# Mutating a minibinder against a DUF2513 protein

The binder covers a helical stretch and neighbouring loops on a DUF2513 domain-containing protein from *Celeribacter halophilus*, a surface that mixes hydrophobic and charged side chains.

Target sequence: MKRDPQIVRKILLEMETSEVNHFEEKLAIRGVLSKADTEQGKQNRTRAEHIRWMMDEGLIGMVPGSDVHVRVTAKGCDFLDAVRNDKIWKRTLDKLKVVGGEASLDVIKSIASKILLSVIESGLNQ

Starting binder: SPPSVTVRAGDRELTLTPSSSEADIAEAARALAEALRRGEQTRIRSAGPDDEILRELFRLLEAQ

Predicted starting complex, target first:
């Protein structure tokens, strides 16, 4: 699987804005098993692989006491807080390009947080 | 508010409630499984206390 942090950010944004889209782990497993050679089938598999990756990294987890609901964890919320802003995210992606585009989610969050802090300290107009 | 689970499977949309029969839940699970096999759009949305509906839906989906 090619890991794409844009997809991670997209999924977190979707989960933040939806009260009821918490069921992706079960569909992700089924989506990975789908072999359909369609654009939607490829998107289903890619999404499923990224949800698995996000669960492995602890950004998403099962709601305590539930065998059907997932939630964004505190770690996932912290990641999203660092990368939510489009301008910060673009700058983060530009820095990732320098290192070949592959980095852990922890490193990506650290880069985004450092850029955000720098922007806050310097102000947008000076 | 009353619990509900909305299933989108390709071009179908099915809504399940606590009054839904086992046959209705099984039809939703089959529709999801078929959409997944065909690489079609799938989504599940819910409102309210939905654990029992979702548990049965996914038990039947995993049996597909």
């Amino acid at each position: 699987m090619k890991r794409d942090p844009q997809i991670v950010r997209k999924i977190l944004l979707e989960m933040e804005t939806s009260e009821v889209n918490h069921f992706e782990e079960k569909l992700a497993i089924r989506g990975v098993l789908s072999k359909a050679d369609t654009e939607q089938g490829k998107q289903n598999r890619t999404r499923a692989e990224h949800i698995r990756w996000m669960m492995d990294e602890g950004l998403i987890g099962m709601v305590p006491g539930s065998d059907v609901h997932v939630r964004v964890t505190a770690k996932g919320c912290d990641f999203l807080d660092a990368v939510r802003n489009d301008k910060i995210w673009k700058r983060t992606l530009d820095k990732l390009k320098v290192v070949g585009g592959e980095a852990s989610l922890d490193v990506i969050k650290s880069i985004a947080s450092k850029i955000l802090l720098s922007v806050i300290e310097s102000g947008l107009n000076q | 508010s009353p619990p509900s689970v909305t299933v989108r499977a390709g071009d179908r949309e099915l809504t399940l409630t606590p009054s839904s029969s086992e046959a209705d839940i099984a039809e939703a699970a089959r529709a999801l499984a078929e959409a997944l096999r065909r690489g079609e759009q799938t989504r599940i949305r819910s409102a309210g206390p939905d654990d029992e509906i979702l548990r049965e839906l996914f038990r039947l989906l995993e049996a597909q």

All structures and changes in binding described here are computed, not measured. Each step mutates the baseline, the best binder so far. Residues belong to the binder unless marked as the target's.

## Step 1

What does Gly39Leu/Ser46Tyr/Glu62Trp do, given that Gly39 and Ser46 only graze the target while Glu62 forms a salt bridge with target Lys26?

Computed binding goes down, and no reliable pose emerges. Tryptophan cannot keep the salt bridge, and the three larger side chains may crowd the interface.

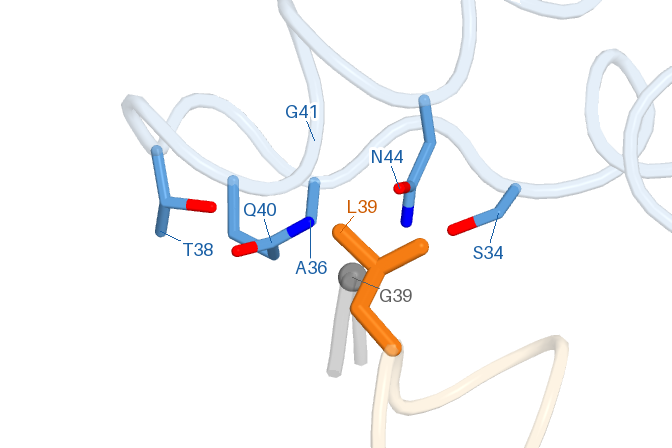
Gly39Leu, with the old side chain gray, the new one orange, and target residues including Ala36, Thr38 and Gln40 blue. Here and below, any dashes link polar atoms that lie close in one sampled model; the text goes by what most predictions agree on, which may be fewer bonds.

## Step 2

Phe58, in the second helix, rests against target Phe23 and Lys26, Arg37 brushes target Ala36, and Leu14 has no lasting contact. How does Leu14Met/Arg37Asp/Phe58Met fare?

Predicted binding is about the same. Met58 touches the same two target residues, suggesting that a flexible hydrophobic chain can stand in for the ring.

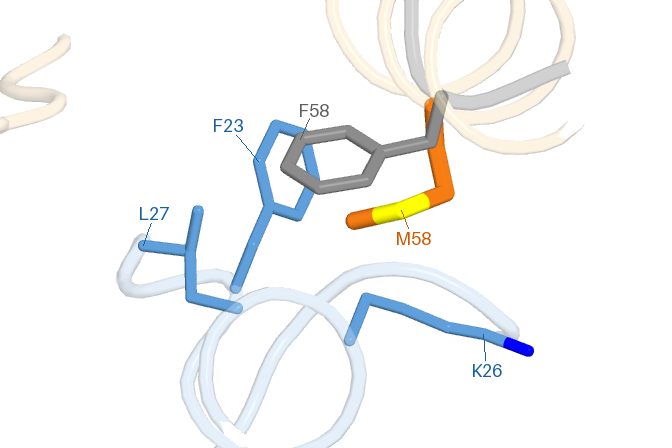
Phe58Met beside target Phe23, Lys26 and Leu27.

## Step 3

What about Arg37Asp/Thr42Val/Asp50Ser/Gln64Ser, where the only firm contact at stake is a hydrogen bond from loop residue Asp50 to target His69?

The modelled interaction holds roughly level, so the baseline stays. Ser50 only skims target His69, while Val42 meets target Leu27; the loss and gain may cancel.

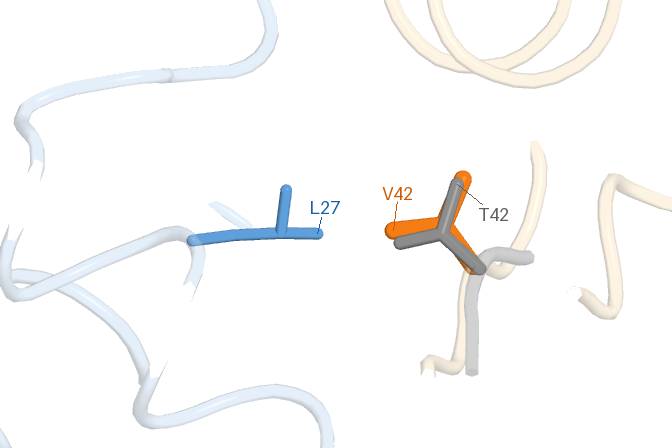
Thr42Val beside target Leu27.

## Step 4

On the third strand, Arg43 pairs with target Glu24, whereas Arg45, like helical Ala28, has no regular partner. What follows from Ala28Lys/Arg43Lys/Arg45Pro?

The variant is predicted to bind worse, and its placement is uncertain. Lysine keeps the charge, but proline lacks a backbone NH and may distort the strand.

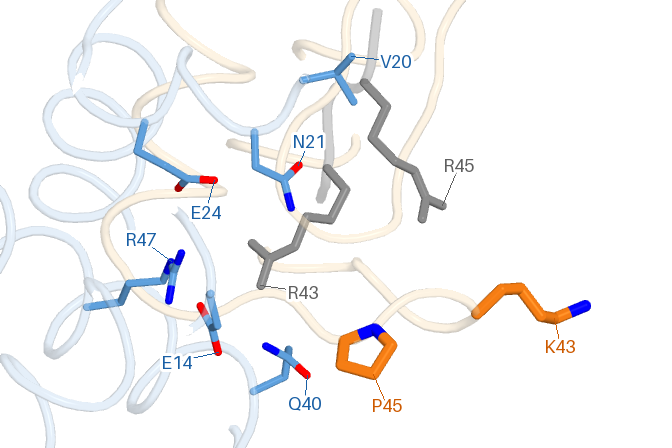
Arg43Lys/Arg45Pro overlaid on the baseline pose, near target Val20, Asn21 and Glu24.

## Step 5

Leu36 in the first helix leans on target Arg30, Ile44 on the third strand meets target Phe23, and Ser46 grazes target Val20. What does Leu36Thr/Ile44Val/Ser46Ile change?

The modelled interaction gets weaker, leaving no dependable pose. Shortening two packing side chains plausibly costs hydrophobic contact.

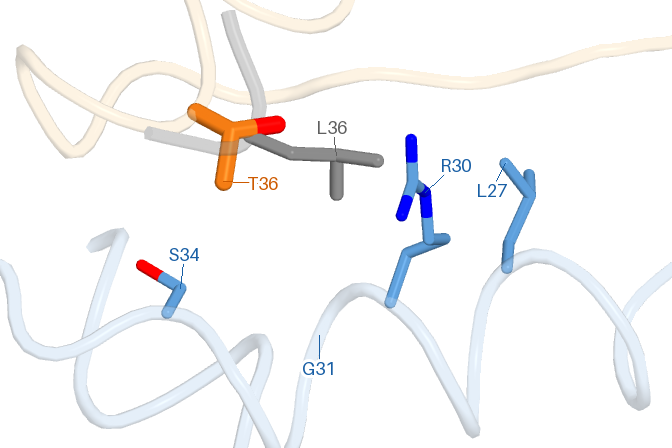
Leu36Thr overlaid on the baseline pose, near target Leu27, Arg30 and Ser34.

## Step 6

Asp51 hydrogen-bonds to target His69, Phe58 covers target Phe23 and Lys26, and Leu61 just reaches target Leu27. How does the second helix take Asp51Gly/Phe58Met/Leu61Gln?

Computed binding drops, with no clear placement. Met58 is tolerated in step 2, so suspicion falls on helix-loosening glycine or polar glutamine.

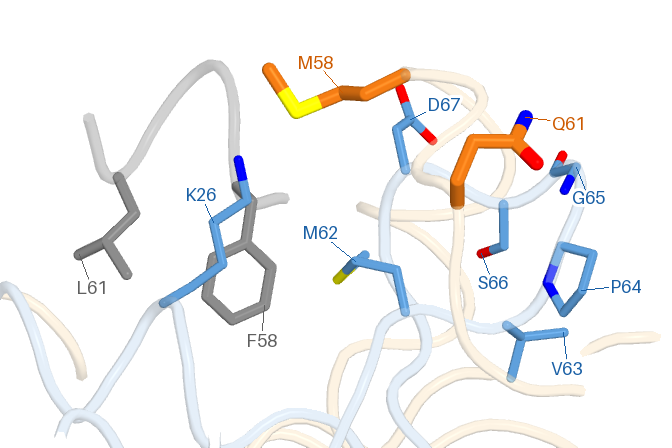
Phe58Met/Leu61Gln overlaid on the baseline pose, with target Lys26 and Met62 through Asp67.

## Step 7

What happens with Glu40Ala/Asp50Glu/Arg55Met, when Glu40 lies loosely by target Gln40, Asp50 bonds to target His69, and Arg55 pairs with target Asp67?

This binder is predicted to bind more weakly. Its contacts cannot be trusted, but methionine's inability to form a salt bridge may contribute.

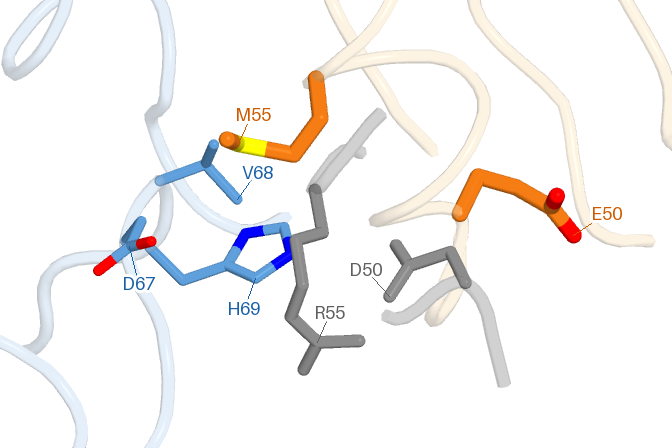
Asp50Glu/Arg55Met near target Asp67, Val68 and His69.

## Step 8

Arg37 brushes target Ala36, Asp50 bonds to target His69, and Phe58 sits on target Phe23 and Lys26. Where does Arg37Asp/Asp50Ser/Phe58Met lead?

It is predicted to bind far better and becomes the baseline. Met58 keeps the ring's partners and adds target Leu27 and Val68. Ile44 gains a backbone hydrogen bond to target Glu24, and Leu61 settles against target Val32, while positions 50 and 51 lose their bonds to target His69.

Methionine may let the binder seat more snugly. Yet each mutation also appears in a step with no real change, so the credit belongs to the combination.

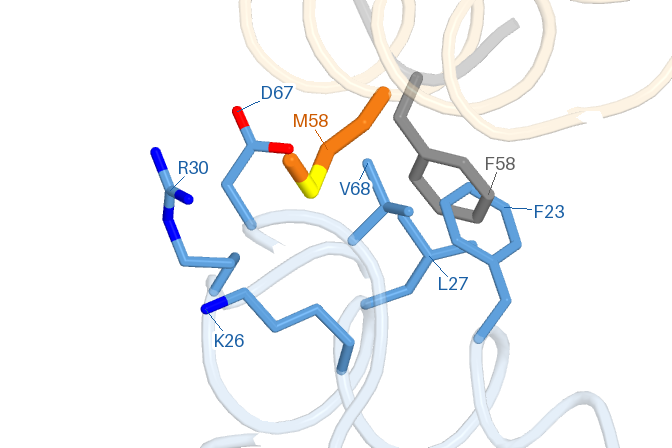
Phe58Met among target Phe23, Lys26, Leu27 and Val68.

## Step 9

Leu36 now lies against target Leu33 and Ser34, with a backbone hydrogen bond to the latter. What comes of Glu13Arg/Ala31Glu/Leu36Met/Ala47Ser, whose other sites make no sustained contact?

Computed binding goes up, and all four mutations carry forward. Met36 retains those contacts and adds target Val32; Leu57 gains target Phe23, while Gln41 eases off target Gln40. Methionine's longer reach is a plausible cause, though it is not tested alone.

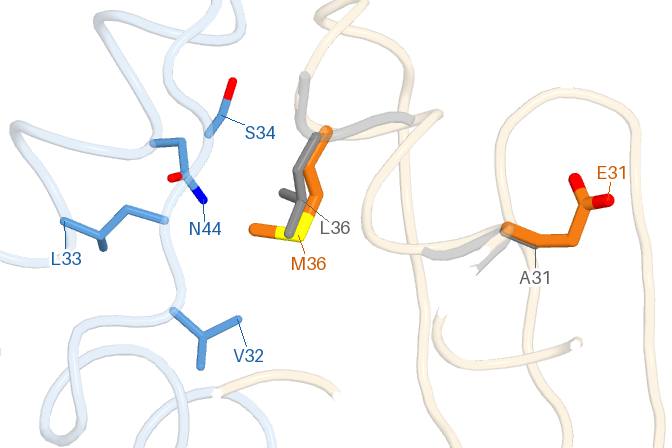
Ala31Glu/Leu36Met with target Val32, Leu33, Ser34 and Asn44.

## Step 10

Met36 lines the target's Val32 loop, Ile44 and Met58 both touch target Phe23, and Leu14 stays clear. What is the effect of Leu14Met/Met36Val/Ile44Leu/Met58Ile?

The modelled interaction gets much weaker, without a credible pose. All the replacements are hydrophobic, so shape probably matters: valine and isoleucine branch near the backbone and lack methionine's reach.

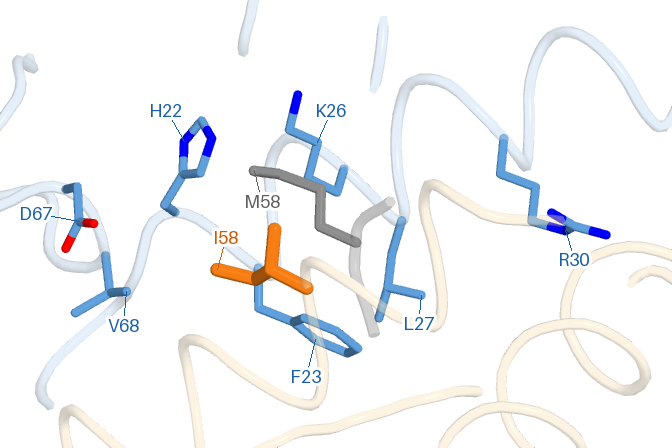
Met58Ile among target Phe23, Lys26, Leu27 and Val68.

## Step 11

Ile44 contacts target Phe23 and Glu24, Arg45 skims target Glu19, Asp51 hydrogen-bonds to target Ser66, and Glu62 now pairs with target Arg30. How does Ile44Leu/Arg45Thr/Asp51Glu/Glu62Ser compare?

It is predicted to bind far worse and cannot be placed reliably. Serine's missing charge may matter, as may Ile44Leu, shared with step 10.

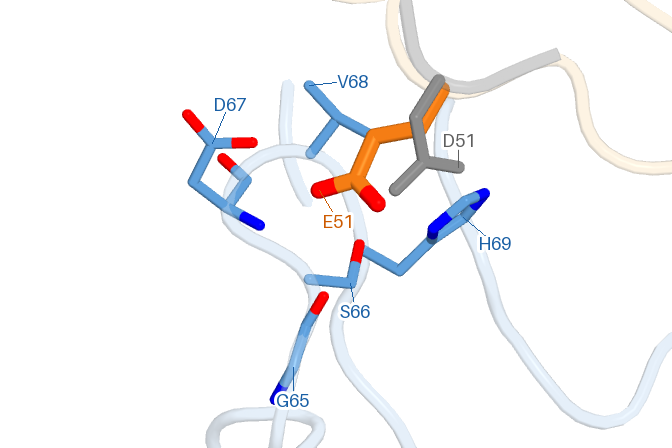
Asp51Glu overlaid on the baseline pose, near target Ser66, Asp67 and Val68.

## Step 12

Asp37 and Glu40 touch the target only lightly, while Glu62 packs against target Arg30 and forms a salt bridge with it. What does Asp37Val/Glu40Arg/Glu62Asp bring?

Computed binding falls sharply, and the binder shifts. Asp62 keeps the bridge and Arg40 gains a backbone hydrogen bond to target Asn44, but Ile44 loses its bond to target Glu24 and Leu57 leaves target Phe23. The shorter acid or the altered charge around the loop may pull the binder out of position.

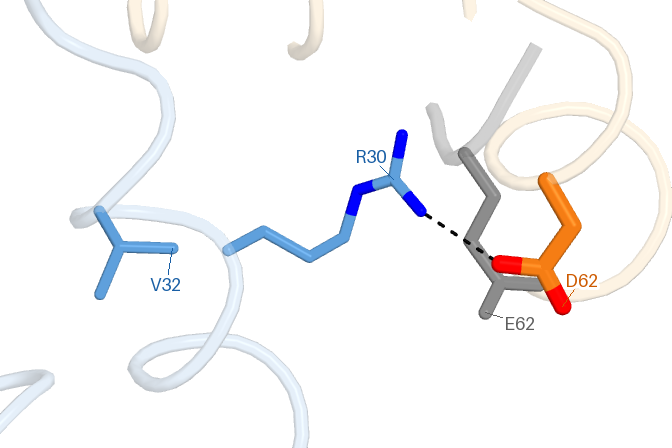
Glu62Asp beside target Arg30 and Val32.

## Step 13

What results from Met36Arg/Gln41Ile/Met58Phe, with Met36 on the target's Val32 loop, Gln41 grazing target Gln40, and Met58 among target Phe23, Lys26, Leu27 and Val68?

Predicted binding is far weaker, and the pose is unresolved. Arginine may suit the partly hydrophobic loop poorly, and the restored ring may undo the fit from step 8.

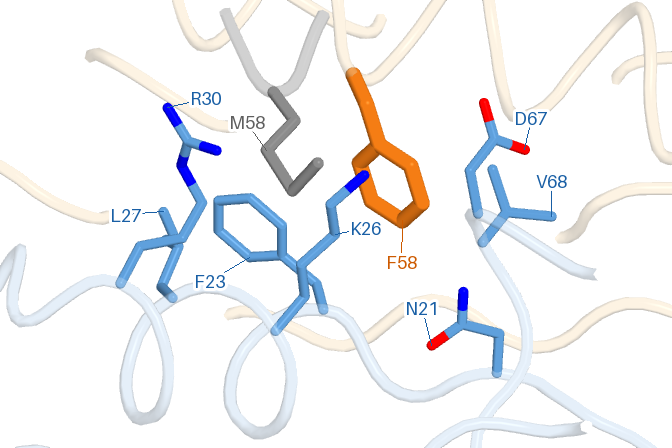
Met58Phe among target Phe23, Lys26, Leu27 and Val68.

## Step 14

Leu54 spans target Phe23 and Val68, Arg55 pairs with target Asp67, and Glu40 and Gln41 brush target Gln40. How does Glu40Asp/Gln41Phe/Leu54Ala/Arg55Gln turn out?

The modelled interaction weakens greatly. Ala54 keeps both partners, and Gln55 hydrogen-bonds to target Asp67, but a smaller hydrophobic surface and a neutral side chain probably hold less well. Ile44 also loses its backbone bond to target Glu24.

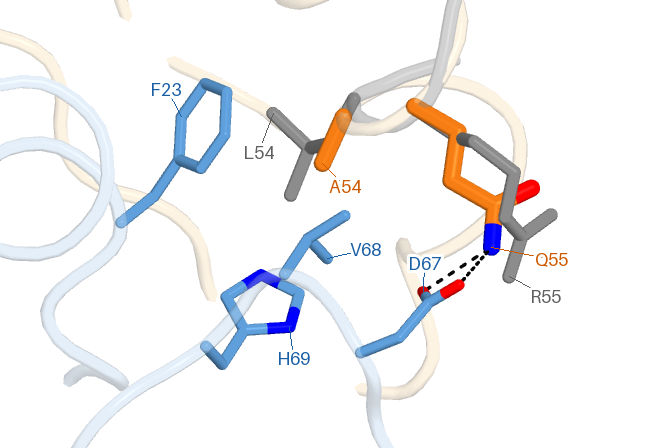
Leu54Ala/Arg55Gln near target Phe23, Asp67, Val68 and His69.

## Step 15

Ile44 and Leu54 share target Phe23, Leu61 meets target Leu27 and Val32, and Glu40 is peripheral. What happens under Glu40Tyr/Ile44Asn/Leu54Ile/Leu61Tyr?

Computed binding goes down steeply, with no trustworthy pose. Polar asparagine and bulky tyrosine may both disturb the hydrophobic packing.

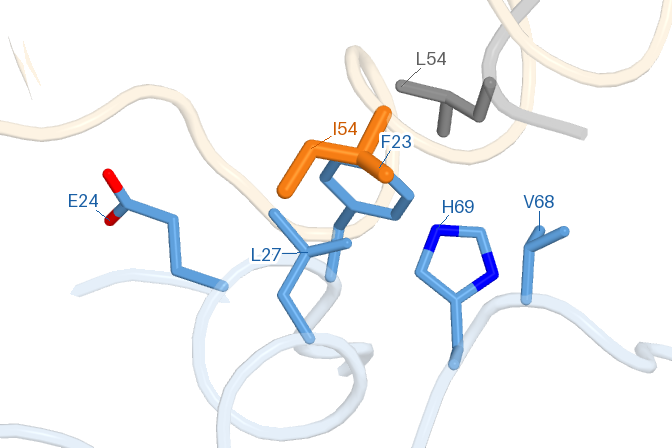
Leu54Ile overlaid on the baseline pose, near target Phe23, Leu27 and Val68.

## Step 16

Met36 covers target Val32 through Ser34, while loop residues Gly39 and Gln41 skim target Gln40. What does Met36Tyr/Gly39Glu/Gln41Ala do?

The variant is predicted to bind much more weakly. No dependable contacts explain why, though tyrosine may be too bulky or the loop may need glycine's flexibility.

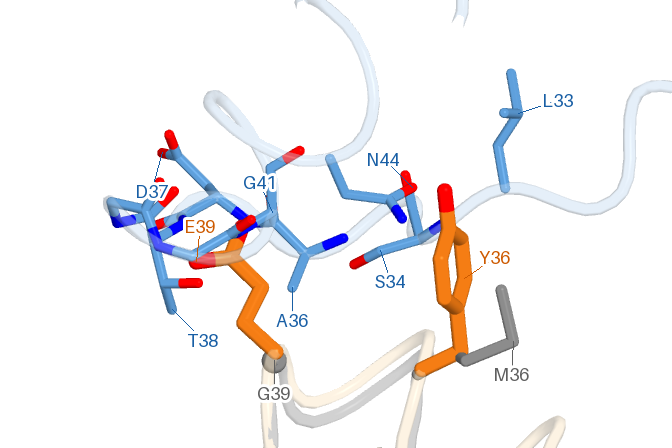
Met36Tyr/Gly39Glu overlaid on the baseline pose, near target Leu33, Ser34, Ala36 and Gln40.

## What this target wants

The best design comes from step 9 and is predicted to bind far better than the start, with a confidently modelled interface. It carries Glu13Arg/Ala31Glu/Leu36Met/Arg37Asp/Ala47Ser/Asp50Ser/Phe58Met.

Final binder: SPPSVTVRAGDRRLTLTPSSSEADIAEAARELAEAMDRGEQTRIRSSGPSDEILRELMRLLEAQ

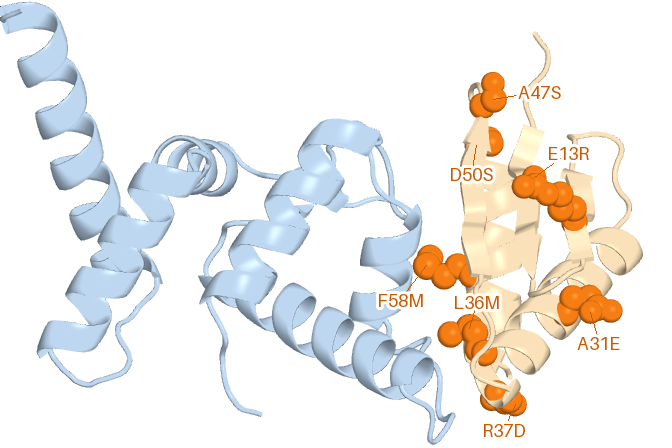
The final complex, with the target pale blue, the binder pale orange, and side chains that differ from the start as orange spheres.

The predictions favor aliphatic side chains over target Phe23, Leu27, Val32 and Val68, supplied by Ile44, Leu54, Leu57, Leu61 and flexible methionines at 36 and 58. Backbone hydrogen bonds link Ile44 to target Glu24 and Met36 to target Ser34.

Around this core they favor complementary charges: Arg43 for target Glu24, Arg55 for target Asp67, and Glu62 for target Arg30. Asp51 adds a hydrogen bond to target Ser66.

They disfavor variants that shrink or rebranch the core side chains, make them polar, remove salt bridges, put proline in the third strand or enlarge Gly39. These mutations all come in groups, so each single preference is an inference. Even Met58 brings a predicted gain only in the combination with Asp37 and Ser50.